Mutations in a minibinder against an AraC family transcriptional regulator

The target was an AraC family transcriptional regulator from Prevotellaceae.

Target sequence: MATGKYQITELKKCTADYRNILGDERKDELHDRIMEIIVDDKKYRDKDYTASKLAADLGTNCRYISAVMTERFHTNFNGLMNKHRIDEAKTLLAEEEYRDKSISEIGEMVGFGTRQAFYASFYRFLNTTPREFRVKHLGPKKRKRYSKKA

Starting binder sequence: PPNLSRAERIARALAAARRIVRRRVRRDEPGARFEIEVKDYDEDDGVVFLRARFADGFRYFLTYRDGTISEL

Co-folded model of the target and the binder:
């Protein structure tokens, strides 16, 4: 007969302290894995990537994802995604190489599904529009005098 | 209309954007006094950034070429 080995019951004497300690290590691990997927692997660029897909990728559920978002990232899933999308958009908007990309193209490149979402999110994070940001960093777009070089 | 100057196309786009915002603000706050200010215009995307100035603050808007509006 397999003795149902008693779980270590004094570890289960319970308290919020127990759960907080073990939960904090697991939340820290989930935080690091979330950073790997969203930021390092650039899943923020995928407009169709959802909290449900993240939970599945991590072998957990959306309730845990929401808890980690609140407690470690101080935002929700969409807020985290949009923060990193906006961080990259700022970089692209400040680079001369991307000067000729439209604002909507930049928004799409960084993962926004609509231009309305891009403009609203950009304004919320930076209190300015993407066009104003670009003009501030690169100056206004000049007339095409460069077509005259040989 | 063909052959409009760039300045005329811009003026028409900004006038349309002002009408859209004015209609929205009058619907939301009947009788309120406000002025519409164009803050920026992205001609390539057809997006106008506007604010409605009230005595006690501002409301900020984006309008799009298709006539839709977002409040910020």
């Amino acid at each position: 007969m397999a003795t149902g080995k008693y779980q270590i019951t004094e570890l289960k004497k319970c308290t919020a302290d127990y759960r907080n300690i073990l939960g904090d290590e697991r939340k820290d691990e989930l935080h690091d894995r979330i950073m790997e997927i969203i930021v390092d692997d650039k899943k923020y660029r995928d407009k169709d990537y959802t909290a449900s897909k993240l939970a599945a990728d991590l072998g957990t559920n959306c309730r845990y994802i929401s808890a980690v978002m609140t407690e470690r990232f101080h935002t929700n899933f969409n807020g985290l995604m949009n923060k990193h999308r906006i961080d990259e958009a700022k970089t692209l908007l400040a680079e001369e190489e991307y000067r000729d990309k439209s604002i909507s193209e930049i928004g799409e490149m960084v993962g926004f599904g609509t231009r309305q979402a891009f403009y609203a999110s950009f304004y919320r994070f930076l209190n300015t529009t993407p066009r104003e940001f670009r003009v501030k960093h690169l100056g206004p777009k000049k007339r095409k005098r460069y077509s005259k070089k040989a | 209309p063909p052959n409009l100057s760039r300045a005329e196309r811009i003026a028409r786009a900004l006038a349309a954007a002002r009408r859209i915002v004015r209609r929205r603000v009058r619907r939301d706050e009947p009788g309120a006094r406000f002025e519409i200010e164009v803050k920026d215009y992205d001609e390539d995307d057809g997006v106008v950034f506007l604010r409605a100035r009230f005595a006690d603050g501002f409301r900020y808007f984006l309008t799009y070429r298709d006539g839709t509006i977002s409040e910020l």

All structures and binding changes described here were predicted by computation, and none was confirmed by measurement.

The first trial made D40Y in the binder's first strand, where Asp40 formed a salt bridge with target Arg131 and lay near the like-charged Glu132. Predicted affinity fell, and the starting design remained the current lead. The variant could not be placed reliably, but losing the charge pair probably outweighed any relief of repulsion.

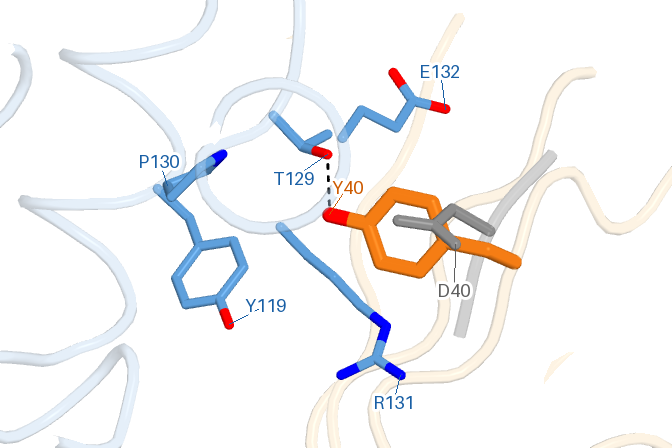
D40Y, with the old side chain gray, the new one orange, and target residues including Arg131 and Glu132 blue. The close-ups each come from a single predicted structure, whose polar contacts are dashed; the text counts only contacts that most of the models share.

On the same strand, D42S replaced an aspartate resting against target Arg131. The substitution reduced predicted affinity. No dependable binding geometry emerged, though the arginine may favor a second acid nearby.

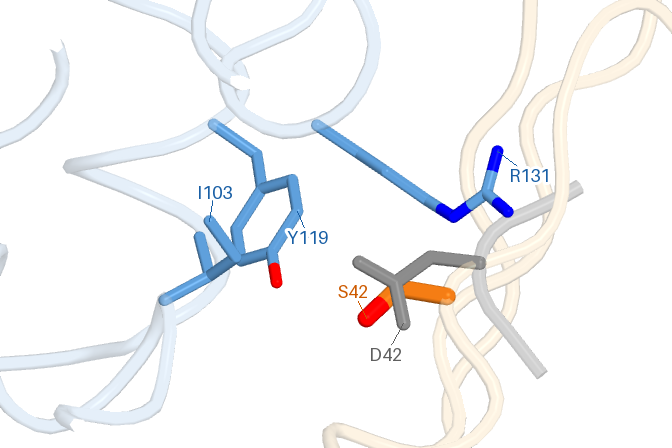
D42S with target Ile103, Tyr119 and Arg131.

D45F altered a loop aspartate that touched target Ile103 and hydrogen-bonded to Ser104, Tyr119 and, through its backbone, Arg115. The mutation loosened modelled binding and left the binder's position uncertain. A phenyl ring cannot reproduce a carboxylate's hydrogen bonds, which was the likely cost.

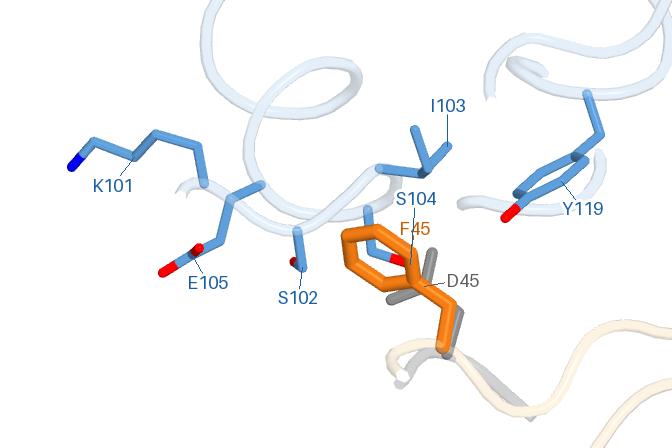
D45F overlaid on the earlier pose, with target Ile103, Ser104 and Tyr119.

L72Y changed the binder's last residue, a fourth-strand leucine lying against target Ala120 and Tyr123. Engagement was predicted to be impaired. The new contacts were unresolved, but the larger, stiffer side chain may have fitted poorly.

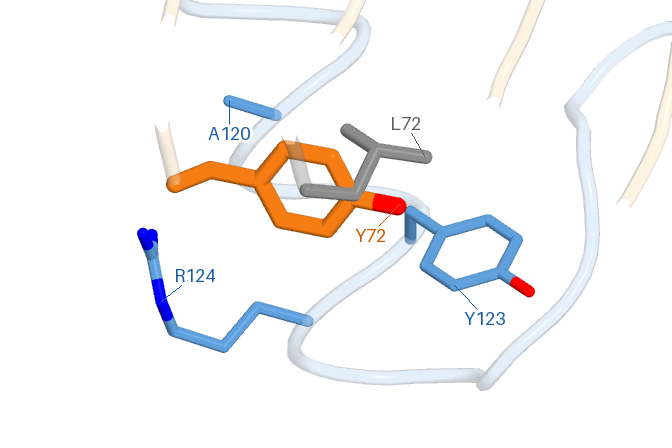
L72Y with target Ala120, Tyr123 and Arg124.

L72D exchanged that same leucine for an acid. Computed affinity rose, making this variant the current lead. The binder shifted, and the Asp72 backbone hydrogen-bonded to target Gln116. Binder Lys39 reached target Tyr123 and binder Phe49 reached Tyr119 and Ala120, while binder Asp45 let go of Ser104. The benefit may have come from this reseating as much as from the charge.

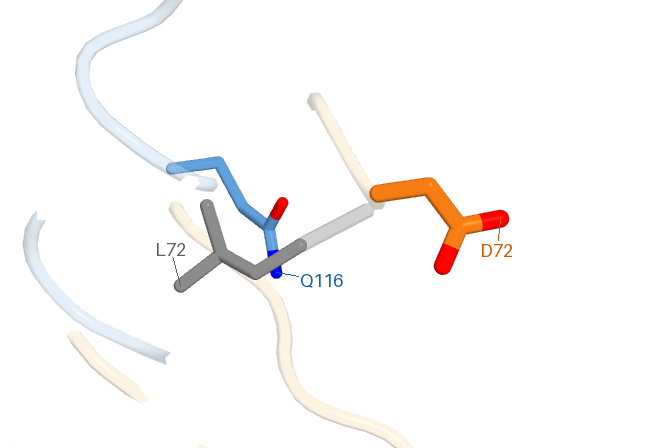
L72D with target Gln116, the old binder overlaid on the new pose.

In the third strand, L62Q replaced a leucine nestled against target Arg115, Gln116 and Tyr119. The substitution greatly reduced predicted affinity, and no reliable complex was obtained. A polar amide was probably a poor substitute for nonpolar packing.

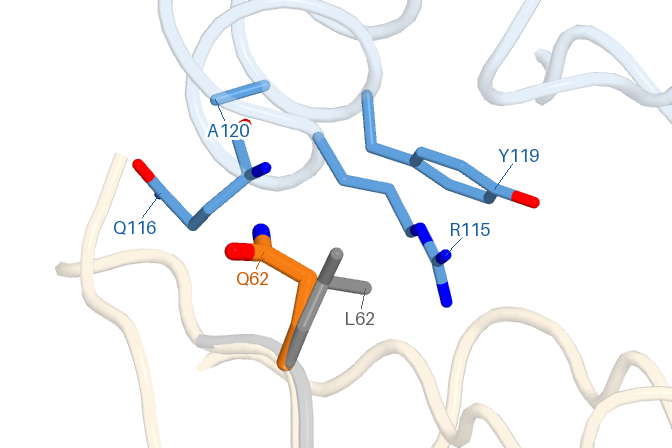
L62Q overlaid on the earlier pose, with target Arg115, Gln116 and Tyr119.

The next trial combined K39M, F49L and E71D. Binder Lys39 touched target Tyr123, second-strand Phe49 spanned target Tyr119, Ala120, Tyr123 and Thr129, and fourth-strand Glu71 grazed target Gln116. Together the mutations sharply loosened modelled binding, leaving no trustworthy pose. Loss of the broad aromatic contact was a plausible cause, but no mutation was tested alone.

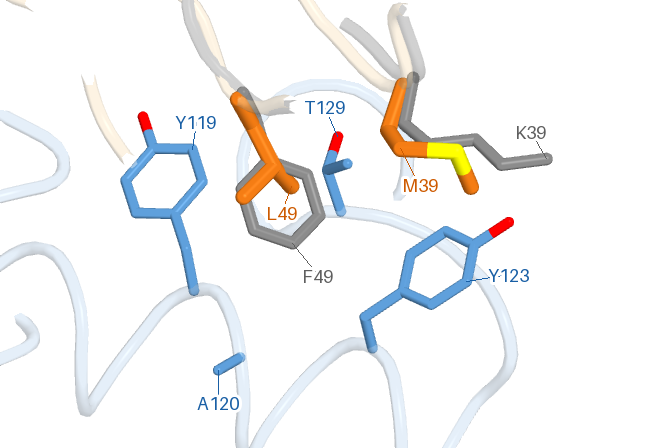
F49L and K39M overlaid on the earlier pose, with target Tyr119, Ala120, Tyr123 and Thr129.

L62Y returned to the leucine beside target Arg115, Gln116 and Tyr119. Engagement was predicted to be severely impaired, and the geometry was uncertain. Taken with glutamine, tyrosine suggested that this site needed a nonpolar side chain of moderate size.

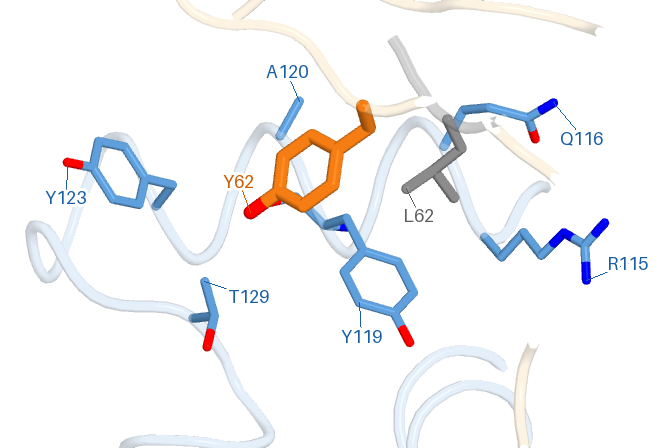
L62Y with target Arg115, Gln116, Tyr119 and Ala120.

T68S trimmed a fourth-strand threonine that had no lasting contact with the target. Predicted affinity held about steady, and the mutation was not kept. Serine also stayed clear of the target, so the lost methyl group probably mattered little.

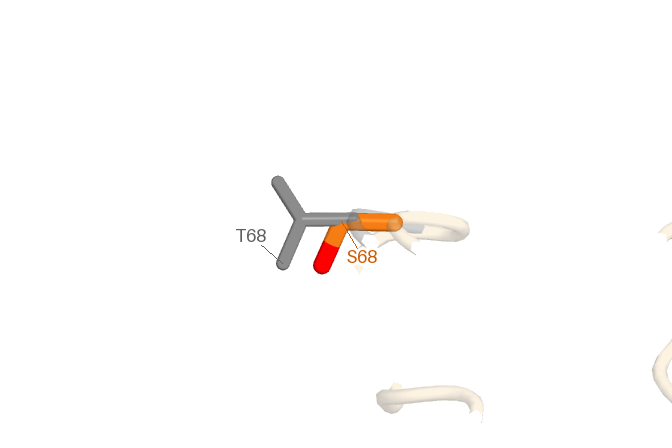
T68S, with no target residue near enough to draw.

Further along that strand, S70D replaced a serine that only brushed target Gln116. The substitution enhanced predicted affinity and joined L72D in the current lead. Asp70 settled against Gln116, and its longer reach and carboxylate plausibly suited that polar neighbor.

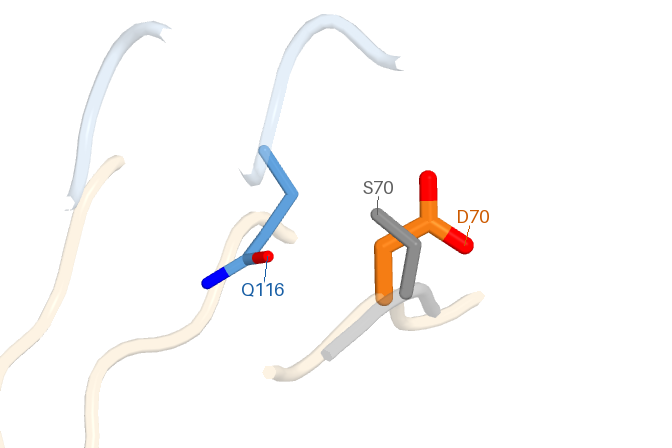
S70D with target Gln116.

E71R reversed the charge of a binder residue in marginal contact with target Gln116. The mutation roughly preserved modelled binding and was not retained. Arg71 remained peripheral, perhaps explaining the indifference to charge. The binder shifted, its Asp45 regaining hydrogen bonds to target Ser104 as its Tyr60 lost contacts with Gln116 and Ala120.

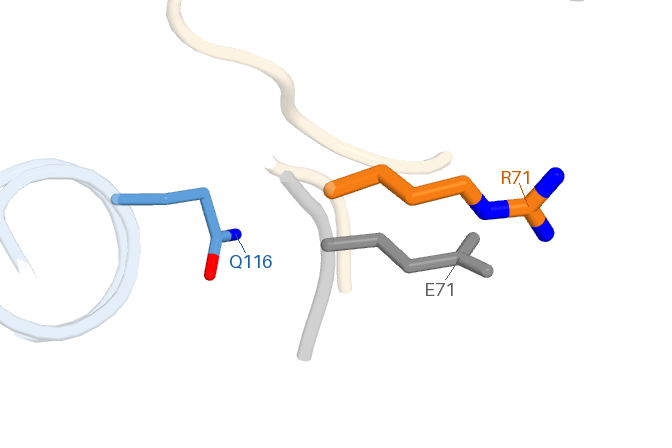
E71R with target Gln116.

R51S shortened a second-strand arginine that skimmed target Tyr123. Engagement was predicted to suffer. Ser51 made no persistent contact, and the binder moved with the same gains and losses seen for E71R. That movement therefore did not explain the decline, and lost reach toward Tyr123 may have contributed.

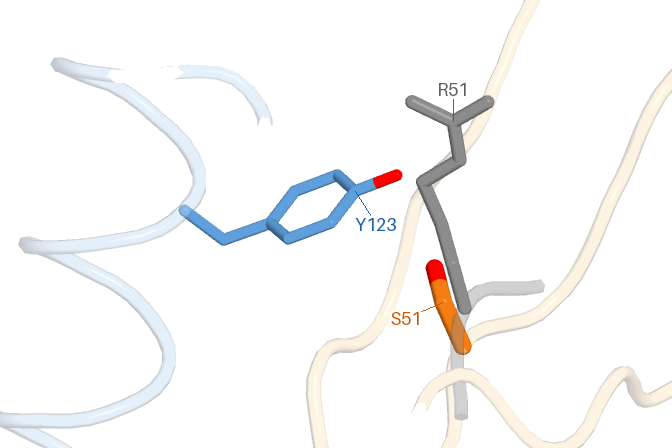
R51S with target Tyr123.

D72Q neutralized the terminal side chain of the binder, whose Asp72 by now hydrogen-bonded to target Gln116 and formed a salt bridge with Arg124. Computed affinity fell. Gln72 kept only the backbone hydrogen bond to Gln116, suggesting that the carboxylate's own interactions mattered.

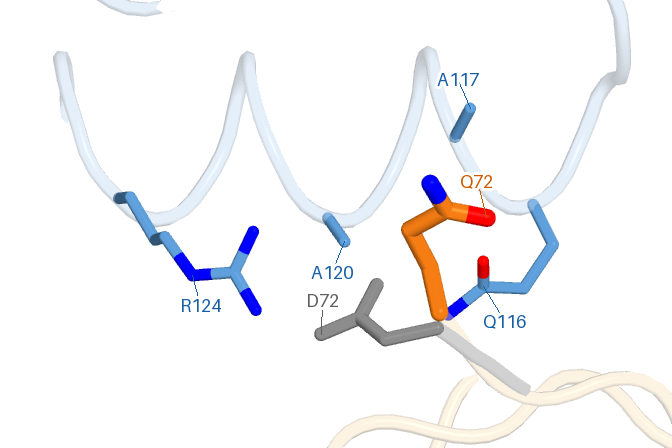
D72Q with target Gln116, Ala120 and Arg124.

V21A reduced a valine in the binder's first helix that made no regular target contact. The substitution enhanced predicted affinity and entered the current lead. Ala21 likewise stayed off the interface, but binder Asp45 gained contacts with target Ser102, Ile103 and Ser104, while binder Asp40 left Glu132 and binder Asp72 lost its backbone bond to Gln116. The effect seemed indirect, and the contacts did not reveal its origin.

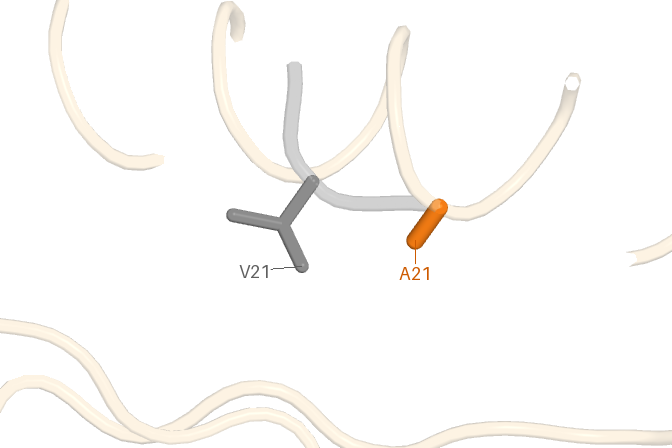
V21A, with no target residue near enough to draw.

R51I, Y60M and E71S were then made together. Binder Arg51 and Glu71 lightly touched target Tyr123 and Gln116, respectively. Third-strand Tyr60 lay against target Ala120, Tyr123 and Arg124, with its backbone bonded to Gln116. Engineered into the current lead, the mutations tightened modelled binding, and all were carried forward. Ile51 packed against Tyr123, Ser71 stayed marginal, and Met60 withdrew as binder Phe61 took over the contacts of Tyr60. Binder Val47 also reached target Arg115, while Asp45 lost some contacts. Better nonpolar packing around Tyr123 may have helped, although no single mutation could be credited.

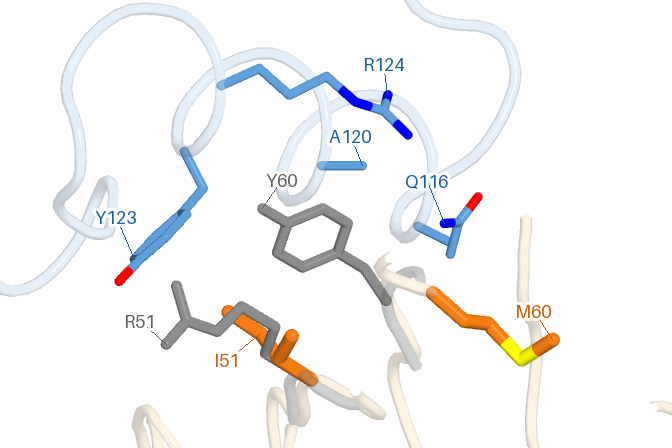
Y60M and R51I with target Gln116, Ala120, Tyr123 and Arg124.

V47W enlarged a second-strand valine seated against target Arg115 and Tyr119. Engagement was predicted to weaken. Trp47 kept only the Arg115 contact, and binder Asp45 lost its hydrogen bonds to target Ser104. The bulky ring probably displaced the neighboring loop, and new salt bridges from binder Asp42 and Asp45 to Arg115 apparently did not compensate.

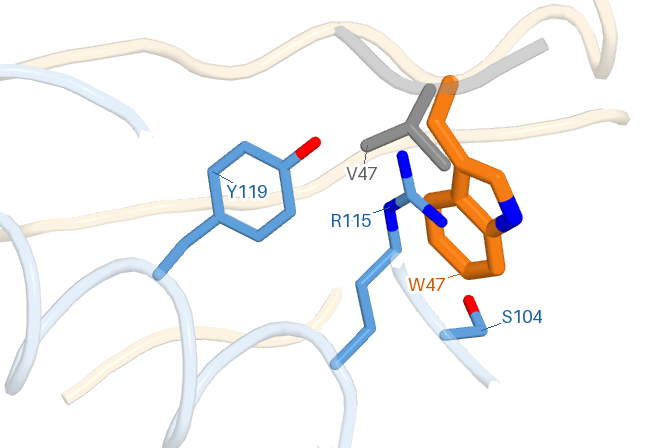
V47W with target Ser104, Arg115 and Tyr119.

Another trial combined K39R, D40M and D72N. Binder Lys39 hydrogen-bonded to target Tyr123, while binder Asp40 and Asp72 paired with target Arg131 and Arg124 and hydrogen-bonded to Thr129 and Gln116, respectively. Predicted affinity fell steeply, and the binder could not be positioned with confidence. Removing both salt bridges was a likely cause, though the individual effects were not separated.

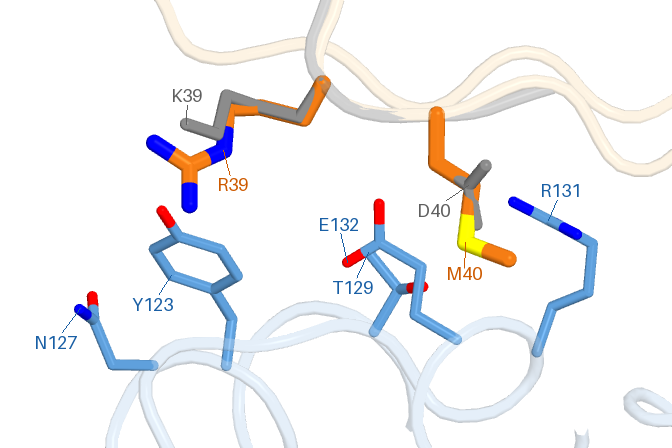
D40M and K39R overlaid on the earlier pose, with target Tyr123, Thr129 and Arg131.

D45V replaced the loop aspartate, now hydrogen-bonded to the backbone of target Ile103 and Ser104 and to the Ser104 side chain. The substitution greatly reduced predicted affinity. Val45 merely grazed target Ser102, and binder Arg65 lost its packing against Arg115, although binder Thr63 gained hydrogen bonds to Gln116. As with phenylalanine, a nonpolar side chain presumably could not satisfy the target's hydrogen-bond donors.

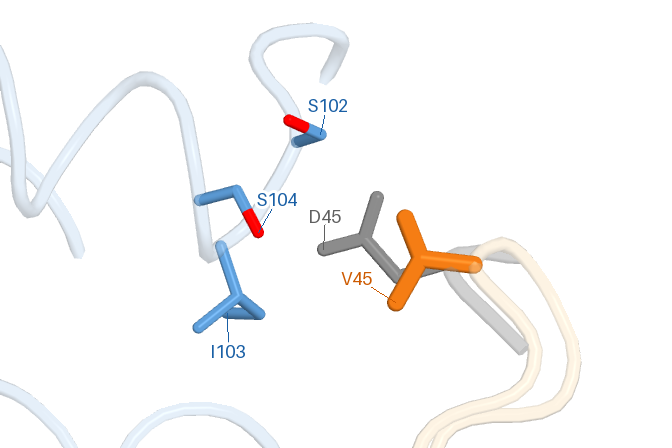
D45V with target Ser102, Ile103 and Ser104.

The best design carried V21A, R51I, Y60M, S70D, E71S and L72D. It was predicted to bind far better than the starting design, through a confidently modelled interface.

Final binder sequence: PPNLSRAERIARALAAARRIARRRVRRDEPGARFEIEVKDYDEDDGVVFLIARFADGFRMFLTYRDGTIDSD

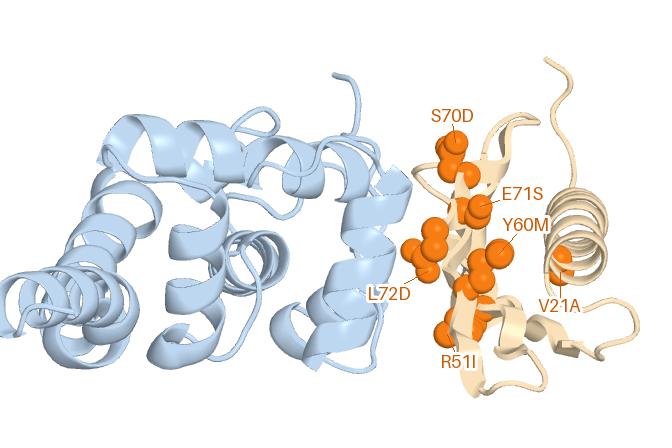
The final complex, with the target pale blue, the binder pale orange, and side chains differing from the start as orange spheres.

The predictions favored a binder that surrounded a nonpolar patch with well-placed acids. Among those acids, Asp45 accepted hydrogen bonds from target Ile103 and Ser104, Asp40 and Asp42 met target Arg131, Asp70 and Asp72 met target Gln116, and Asp72 also paired with Arg124. Binder Asp44 paired with target Lys141 but was never varied. The patch, formed by binder Val47, Phe49, Ile51 and Phe61 with Lys39 alongside, covered target Tyr119, Ala120 and Tyr123.

The predictions argued against removing the acids at binder positions 40, 42, 45 and 72, placing tryptophan at 47, or shortening 51 to serine. They also strongly preferred leucine to glutamine or tyrosine at 62, although those trials preceded the rearrangement of the third strand's contacts. Positions 68 and 71 were more tolerant, and alanine was favored over valine at 21 despite lying outside the interface.